Scientist: What is the target?

Colleague: A tautomerase family protein from Actinomycetes, possibly just one domain of it.

Scientist: And the site?

Colleague: The 64-residue minibinder lays its first strand between two target strands, with a helix and loops covering the neighboring surface. Every structure and binding effect here is predicted by computation, not measured.

Scientist: The target sequence is: MTRSVSWLWLHRPTGVYVGGAPADAPRYKVVPSVPEGRLDEQKRASVIAEVTEAILDAENGAWPRDASRIWVFPTEIPEGHWGGWGKIRPLATILARLTGDDTKRARALARERLAATRAEHARLP

The starting binder is: MIIHFYDPKNLVPKKPGKPDPDDESEYELVDPIPPKNRAKAIRRIIRTYKIVFGKEGEEAERRQ

Co-folded model of the target and the binder:
């Protein structure tokens, strides 16, 4: 398994509109998607913070430093909905490939992570 | 980890003032991030996989 399992698509739209007019400053959107069970509230907050800082640092003062111009949507792909190599890729398969763990340990870890993320979501207001 | 990064070219007025928002010919496209800095931002954004995967992600990366 190569580093290529983490992909980034760069989109360069030629316009963003706010309130019916072209935005008066750059507006960014970043959508990270990962398998269900790989995020929690702390991880989401950390990803959001680091992505935001990476963009603001890259502007290097060309625009006022203002995080309100950046939307970040950390997203989980439901178990069973991730396709790769022409097949459905369960979380257990992803964990086994990424860590080199045996399949028994990978399945146990996947079960634990899925249960945890579903319990977290059930507790949200 | 699949990331979509929308880094738009920004429309700015060609003239000072408040041009007609319905007339795109009164605007020009500019890059908000210099290309060299964009590459750095992309690398930082991709590296957030380390936050998501932790030890497992780092182990997979080292095997490459």
């Amino acid at each position: 398994m190569t580093r290529s399992v983490s992909w980034l698509w760069l989109h360069r739209p030629t316009g963003v509109y706010v309130g019916g007019a072209p935005a008066d400053a750059p507006r960014y959107k970043v959508v990270p998607s990962v398998p269900e069970g790989r995020l929690d509230e702390q991880k989401r907050a950390s990803v959001i913070a680091e992505v935001t800082e990476a963009i603001l640092d890259a502007e290097n003062g060309a625009w006022p430093r203002d995080a309100s111009r950046i939307w970040v949507f950390p997203t989980e792909i439901p178990e069973g909905h991730w396709g790769g190599w022409g097949k459905i890729r369960p979380l257990a398969t992803i964990l086994a490939r990424l860590t080199g763990d045996d399949t028994k340990r990978a399945r146990a870890l996947a079960r634990e992570r899925l249960a945890a993320t579903r319990a977290e979501h059930a507790r949200l207001p | 980890m699949i990331i979509h990064f929308y880094d738009p070219k920004n429309l700015v007025p060609k003239k000072p003032g408040k041009p007609d928002p319905d007339d795109e010919s009164e605007y020009e496209l500019v890059d908000p991030i210099p290309p060299k800095n964009r590459a750095k931002a992309i690398r930082r954004i991709i590296r957030t996989y380390k936050i998501v995967f932790g030890k497992e992600g780092e182990e997979a990366e080292r095997r490459q």

What comes of mutating the binder's valine 12 to tryptophan and asparagine 37 to valine?

Colleague: The predicted effect is strongly negative. Trp12, in the second strand, reaches target Asp24, Ala25 and Trp63, but its bulk may displace binder Asn10 and Leu11, which lose contacts. In the first helix, Val37 cannot keep asparagine's hydrogen bond to the target's Ala58 backbone.

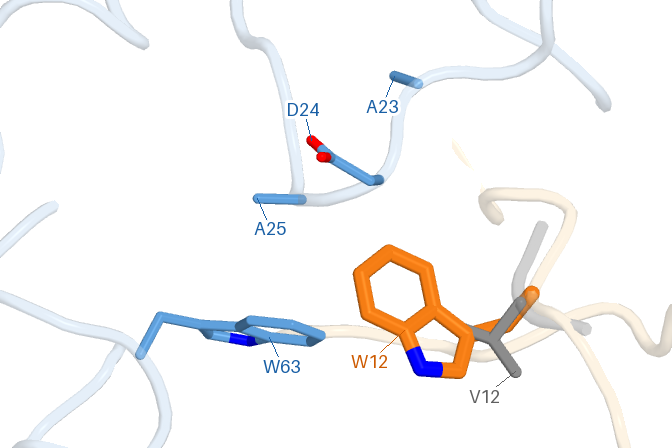
Valine 12 to tryptophan near target Asp24, Ala25 and Trp63, with old side chains gray, new ones orange and target residues blue. In every panel, a dashed line is a polar contact in that particular model; the discussion ignores those that don't recur across predictions.

Scientist: Methionine 1 to glutamine, with tyrosine 49 to histidine?

Colleague: That candidate underperforms the start in silico. Gln1 preserves the strand pairing, and His49, in the first helix, settles against target Arg3 and Ser6. The binder's second helix loses contacts, but the cause is unclear.

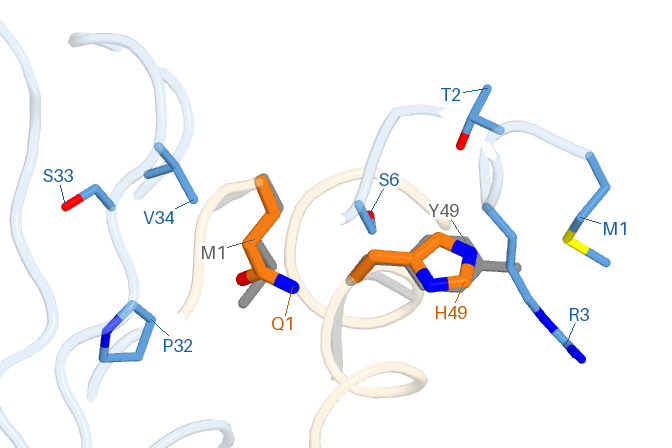
Methionine 1 to glutamine and tyrosine 49 to histidine, with target Arg3, Ser6 and Val34.

Scientist: How about isoleucine 2 to arginine and lysine 9 to tyrosine?

Colleague: The predicted effect is positive, making this the running best. Arg2 still lies against target Trp7, Trp9 and Trp82, and adds a hydrogen bond to the Val5 backbone. In the loop, Tyr9 keeps lysine's backbone bond to target Pro13 and rests its ring on Arg12 and Thr14. Either mutation could be responsible.

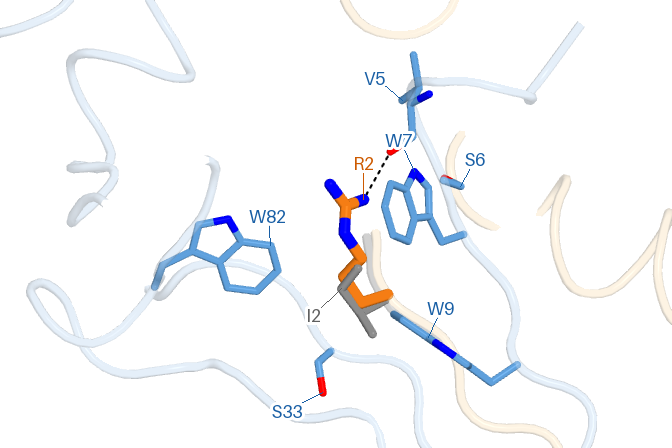
Isoleucine 2 to arginine beside target Val5, Trp7, Trp9 and Trp82.

Scientist: From there, leucine 11 to methionine and glycine 57 to valine?

Colleague: The prediction hardly moves, so neither is kept. Met11, similarly hydrophobic, covers target Gly15, Tyr17 and Pro22 as leucine does. Position 57, in the second helix, goes from grazing target Leu98 to no lasting contact.

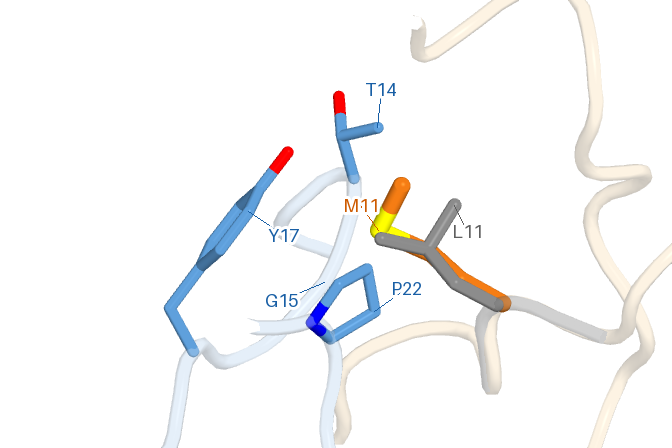
Leucine 11 to methionine by target Gly15, Tyr17 and Pro22.

Scientist: Tyrosine 9 to isoleucine, plus arginine 38 to histidine?

Colleague: It underperforms the running best in silico. Ile9 touches target Arg12 but misses Thr14. In the first helix, His38 removes a positive charge near that arginine but gives up contact with target Leu10. The lost packing may outweigh any electrostatic relief.

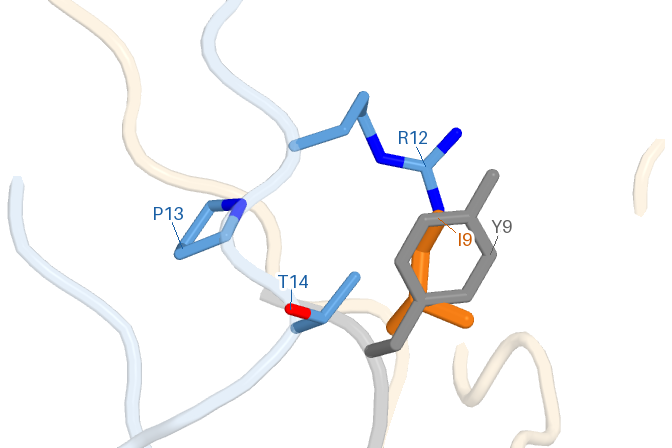
Tyrosine 9 to isoleucine with target Arg12, Pro13 and Thr14.

Scientist: What about glutamate 56 to aspartate and alanine 60 to serine?

Colleague: The predicted effect is neutral. Both second-helix positions only brush target Leu98 beforehand and make no stable contact afterward, so there seems little to lose.

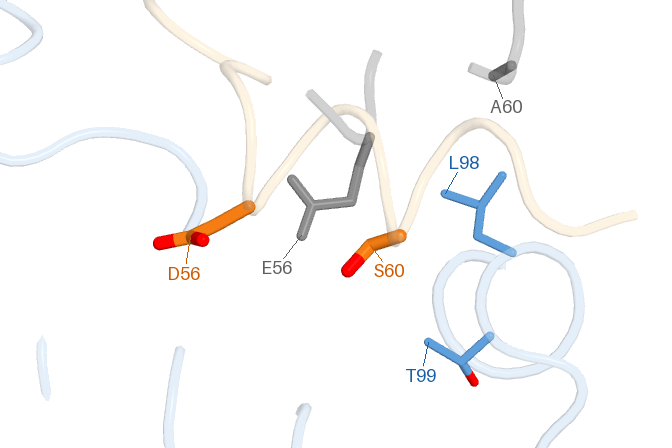
Glutamate 56 to aspartate and alanine 60 to serine near target Leu98 and Thr99, with the old binder overlaid on the new pose.

Scientist: Arginine 2 to isoleucine, together with tyrosine 27 to tryptophan?

Colleague: In silico it ties with the running best, which stays. Ile2 drops target Val5 and Trp9 but holds Trp7 and Trp82, while third-strand Trp27 meets target Pro22 as tyrosine does. This hints that arginine's extra hydrogen bond is dispensable.

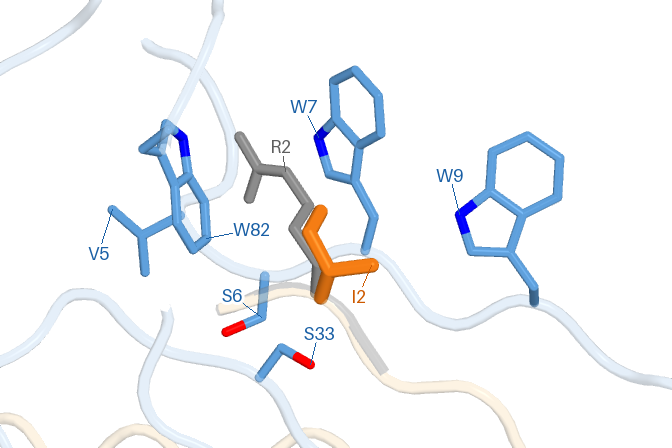
Arginine 2 to isoleucine near target Val5, Trp7, Trp9 and Trp82.

Scientist: Proline 21 to aspartate and alanine 41 to lysine?

Colleague: This underperforms badly in silico, and no reliable binding arrangement emerges. In the running best, loop residue Pro21 touches target Ala21, and first-helix Ala41 sits just by target Ala54 and Ala58. Charges may suit these nonpolar spots poorly, but there are no new contacts to judge by.

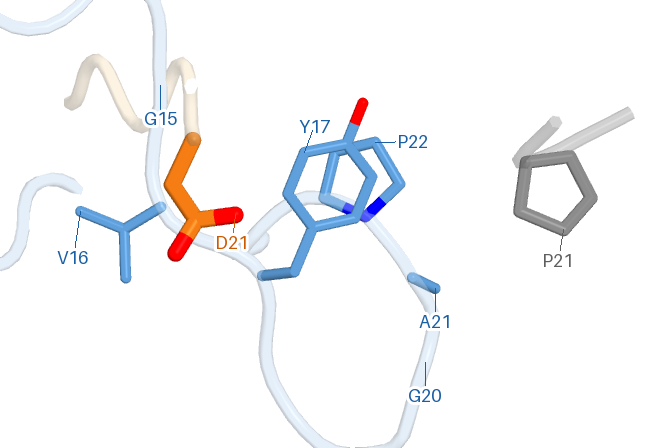
Proline 21 to aspartate near target Ala21 and Pro22, with the variant overlaid on the earlier pose.

Scientist: Glycine 57 to asparagine, with glutamate 61 to serine?

Colleague: No real change is predicted. Asn57 skims target Arg38 instead of Leu98. Ser61 gives up glutamate's hydrogen bond to the target's Thr2 backbone and its contact with Val5, so those second-helix interactions look expendable.

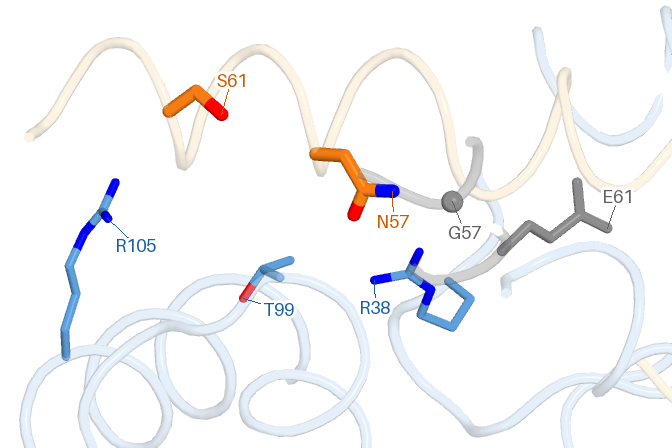
Glycine 57 to asparagine and glutamate 61 to serine near target Arg38 and Arg105, with the old binder overlaid on the new pose.

Scientist: And aspartate 7 to glutamine, with tyrosine 9 to phenylalanine?

Colleague: The two designs come out about level in silico. Gln7, in the loop, loses the salt bridge to target Arg12 but retains backbone bonds to His11 and Arg12. Phe9 matches tyrosine's contacts, suggesting the hydroxyl adds little.

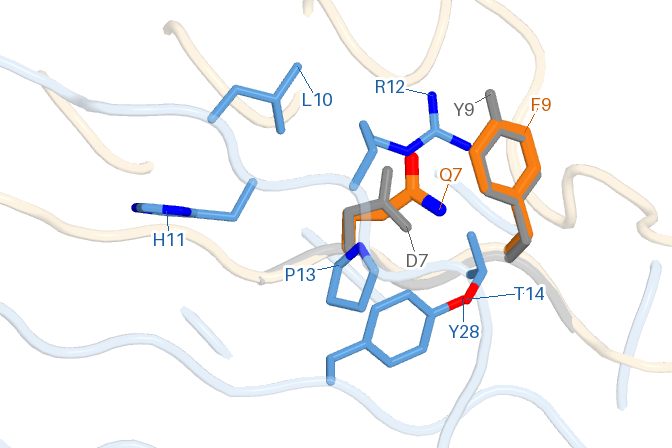
Aspartate 7 to glutamine and tyrosine 9 to phenylalanine around target His11, Arg12 and Thr14.

Scientist: Methionine 1 to leucine and aspartate 31 to leucine?

Colleague: Here the predicted effect is large and negative. Leu1 loses the backbone bond to target Val5 and contact with Pro32 and Val34. Loop residue Leu31 leans on target Arg12 but cannot replace aspartate's salt bridge. Both losses could contribute.

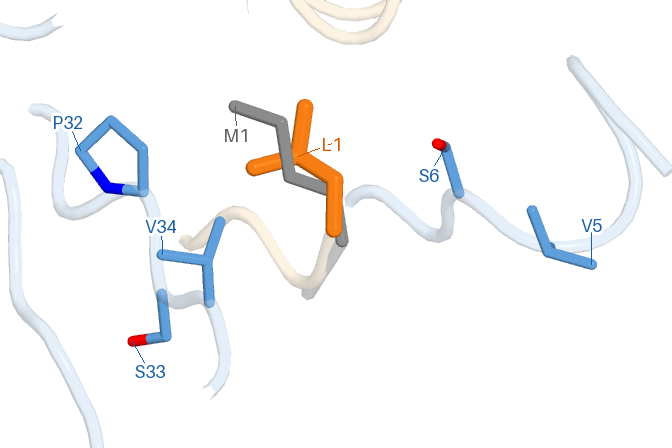
Methionine 1 to leucine beside target Val5, Pro32 and Val34.

Scientist: Aspartate 7 to serine, plus glutamate 61 to tyrosine?

Colleague: The predicted effect is negligible. Ser7 sheds the salt bridge and packing with target Arg12 and Tyr28, yet keeps its backbone bonds, which may be what counts. Tyr61 loses glutamate's contacts and finds no steady partner.

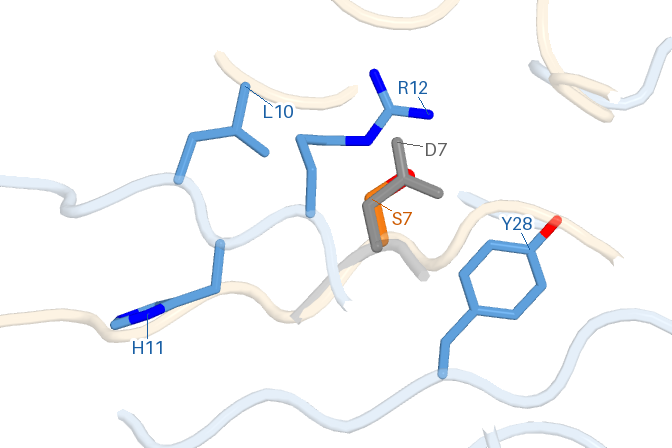
Aspartate 7 to serine with target His11, Arg12 and Tyr28.

Scientist: What happens with aspartate 7 to tryptophan and arginine 44 to histidine?

Colleague: The candidate underperforms by a wide margin in silico. Trp7 keeps the backbone bonds and adds target Leu10, but lacks the salt bridge. First-helix His44 loses arginine's bridges to target Glu50 and Asp57. Since position 7 tolerates losing its charge, the likelier causes are tryptophan's bulk or those two broken bridges.

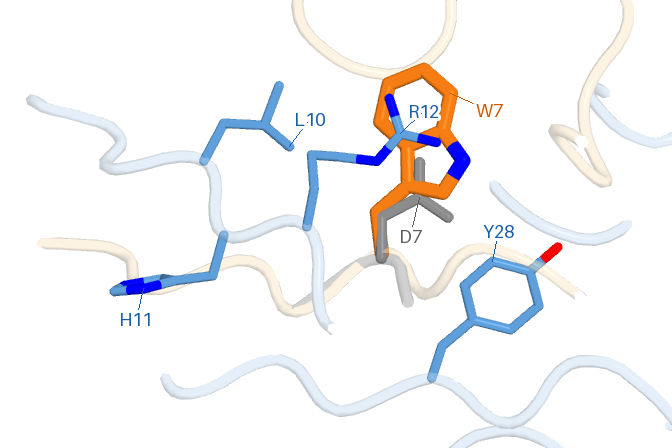
Aspartate 7 to tryptophan among target Leu10, Arg12 and Tyr28.

Scientist: Tyrosine 27 to valine, with glutamate 61 to tryptophan?

Colleague: A sharply negative effect is predicted, with no trustworthy placement of the binder. Valine may be too short to replace the ring against target Pro22. Position 61 accepts serine and tyrosine, though tryptophan could still be a problem.

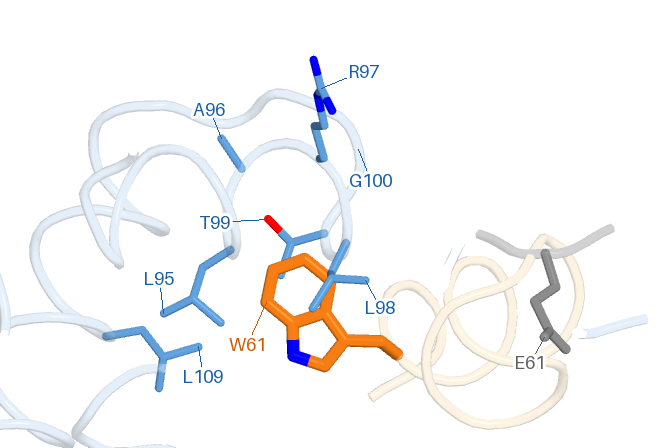
Glutamate 61 to tryptophan near target Leu98 and Thr99, with the variant overlaid on the earlier pose.

Scientist: Arginine 2 to isoleucine, now with asparagine 10 to glutamine?

Colleague: It outperforms the running best in silico and replaces it. Ile2 again holds target Trp7 and Trp82. In the second strand, Asn10 touches only target Pro26, whereas the longer Gln10 also reaches Ala25 and Trp63 and hydrogen-bonds to the Ala23 backbone. That reach plausibly explains the gain, though neither mutation appears alone.

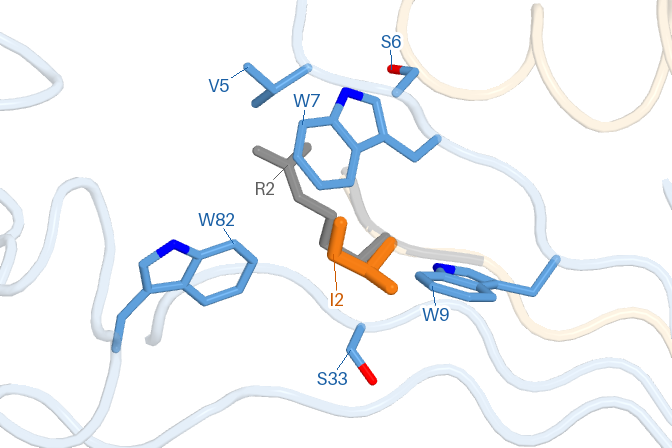
Arginine 2 to isoleucine against target Trp7, Trp9 and Trp82.

Scientist: Glutamine 10 to isoleucine and aspartate 31 to glutamine?

Colleague: The predicted effect is negative. Ile10 retains target Pro26 and Trp63, but loses Ala25 and the hydrogen bond to Ala23. Gln31 offers target Arg12 a neutral hydrogen bond in place of a salt bridge, probably a weaker link.

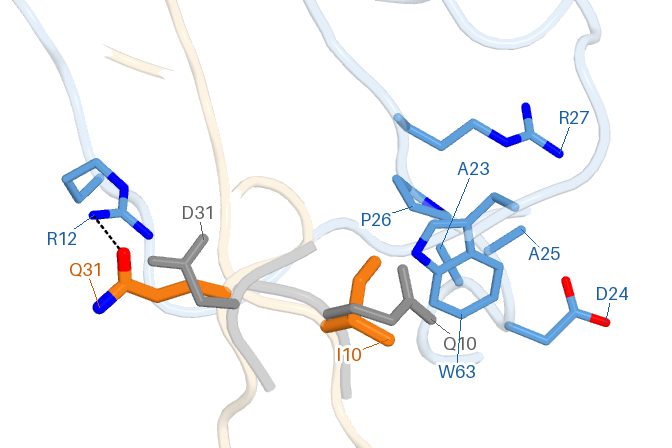
Glutamine 10 to isoleucine and aspartate 31 to glutamine, with target Arg12, Ala23, Pro26 and Trp63.

Scientist: Proline 8 to leucine, with leucine 11 to alanine?

Colleague: In silico, that underperforms heavily. Leu8 loses proline's contacts with target Arg27 and Tyr28, and may loosen the binder's loop, since neighboring Tyr9 loses its backbone bond to target Pro13. Ala11 appears too small to reach target Gly15, Tyr17 and Pro22.

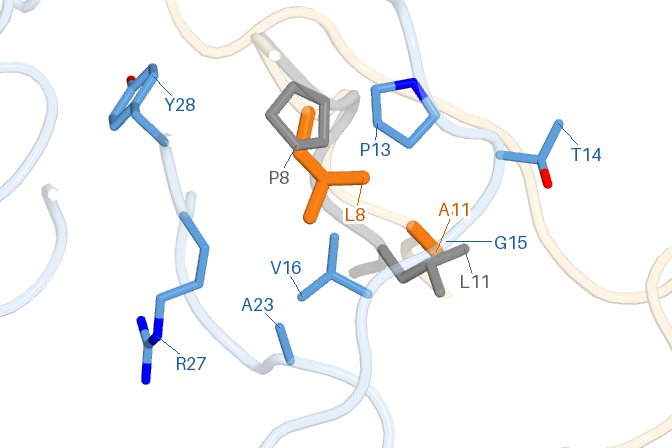
Proline 8 to leucine and leucine 11 to alanine near target Pro13, Gly15, Arg27 and Tyr28.

Scientist: Which design is best overall?

Colleague: The one carrying lysine 9 to tyrosine and asparagine 10 to glutamine, with Ile2 restored. It far outperforms the start in silico, and its interface is confidently predicted.

Its sequence is: MIIHFYDPYQLVPKKPGKPDPDDESEYELVDPIPPKNRAKAIRRIIRTYKIVFGKEGEEAERRQ

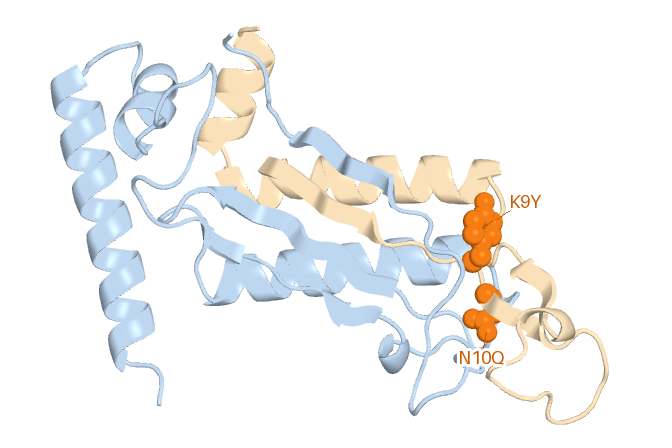
The final complex, with the target pale blue, the binder pale orange and side chains that differ from the start as orange spheres.

Scientist: So what does this target want from a binder?

Colleague: The predictions favor backbone pairing along binder residues 1 to 7, with Met1, Ile3 and Phe5 supplying hydrophobic contacts and isoleucine or arginine at 2. Beyond that, they favor proline at 8, an aromatic ring at 9, glutamine at 10, leucine or methionine at 11, and an aromatic at 27. Charges seem best kept complementary, with binder Asp31 facing target Arg12 and binder Arg44 facing target Glu50 and Asp57. The second helix is largely tolerant.

Because the mutations come in pairs, individual blame is uncertain. Still, the predictions argue against tryptophan at 7 or 12, small side chains at 11 or 27, charges at 21 or 41, and giving up the salt bridges at 31 and 44.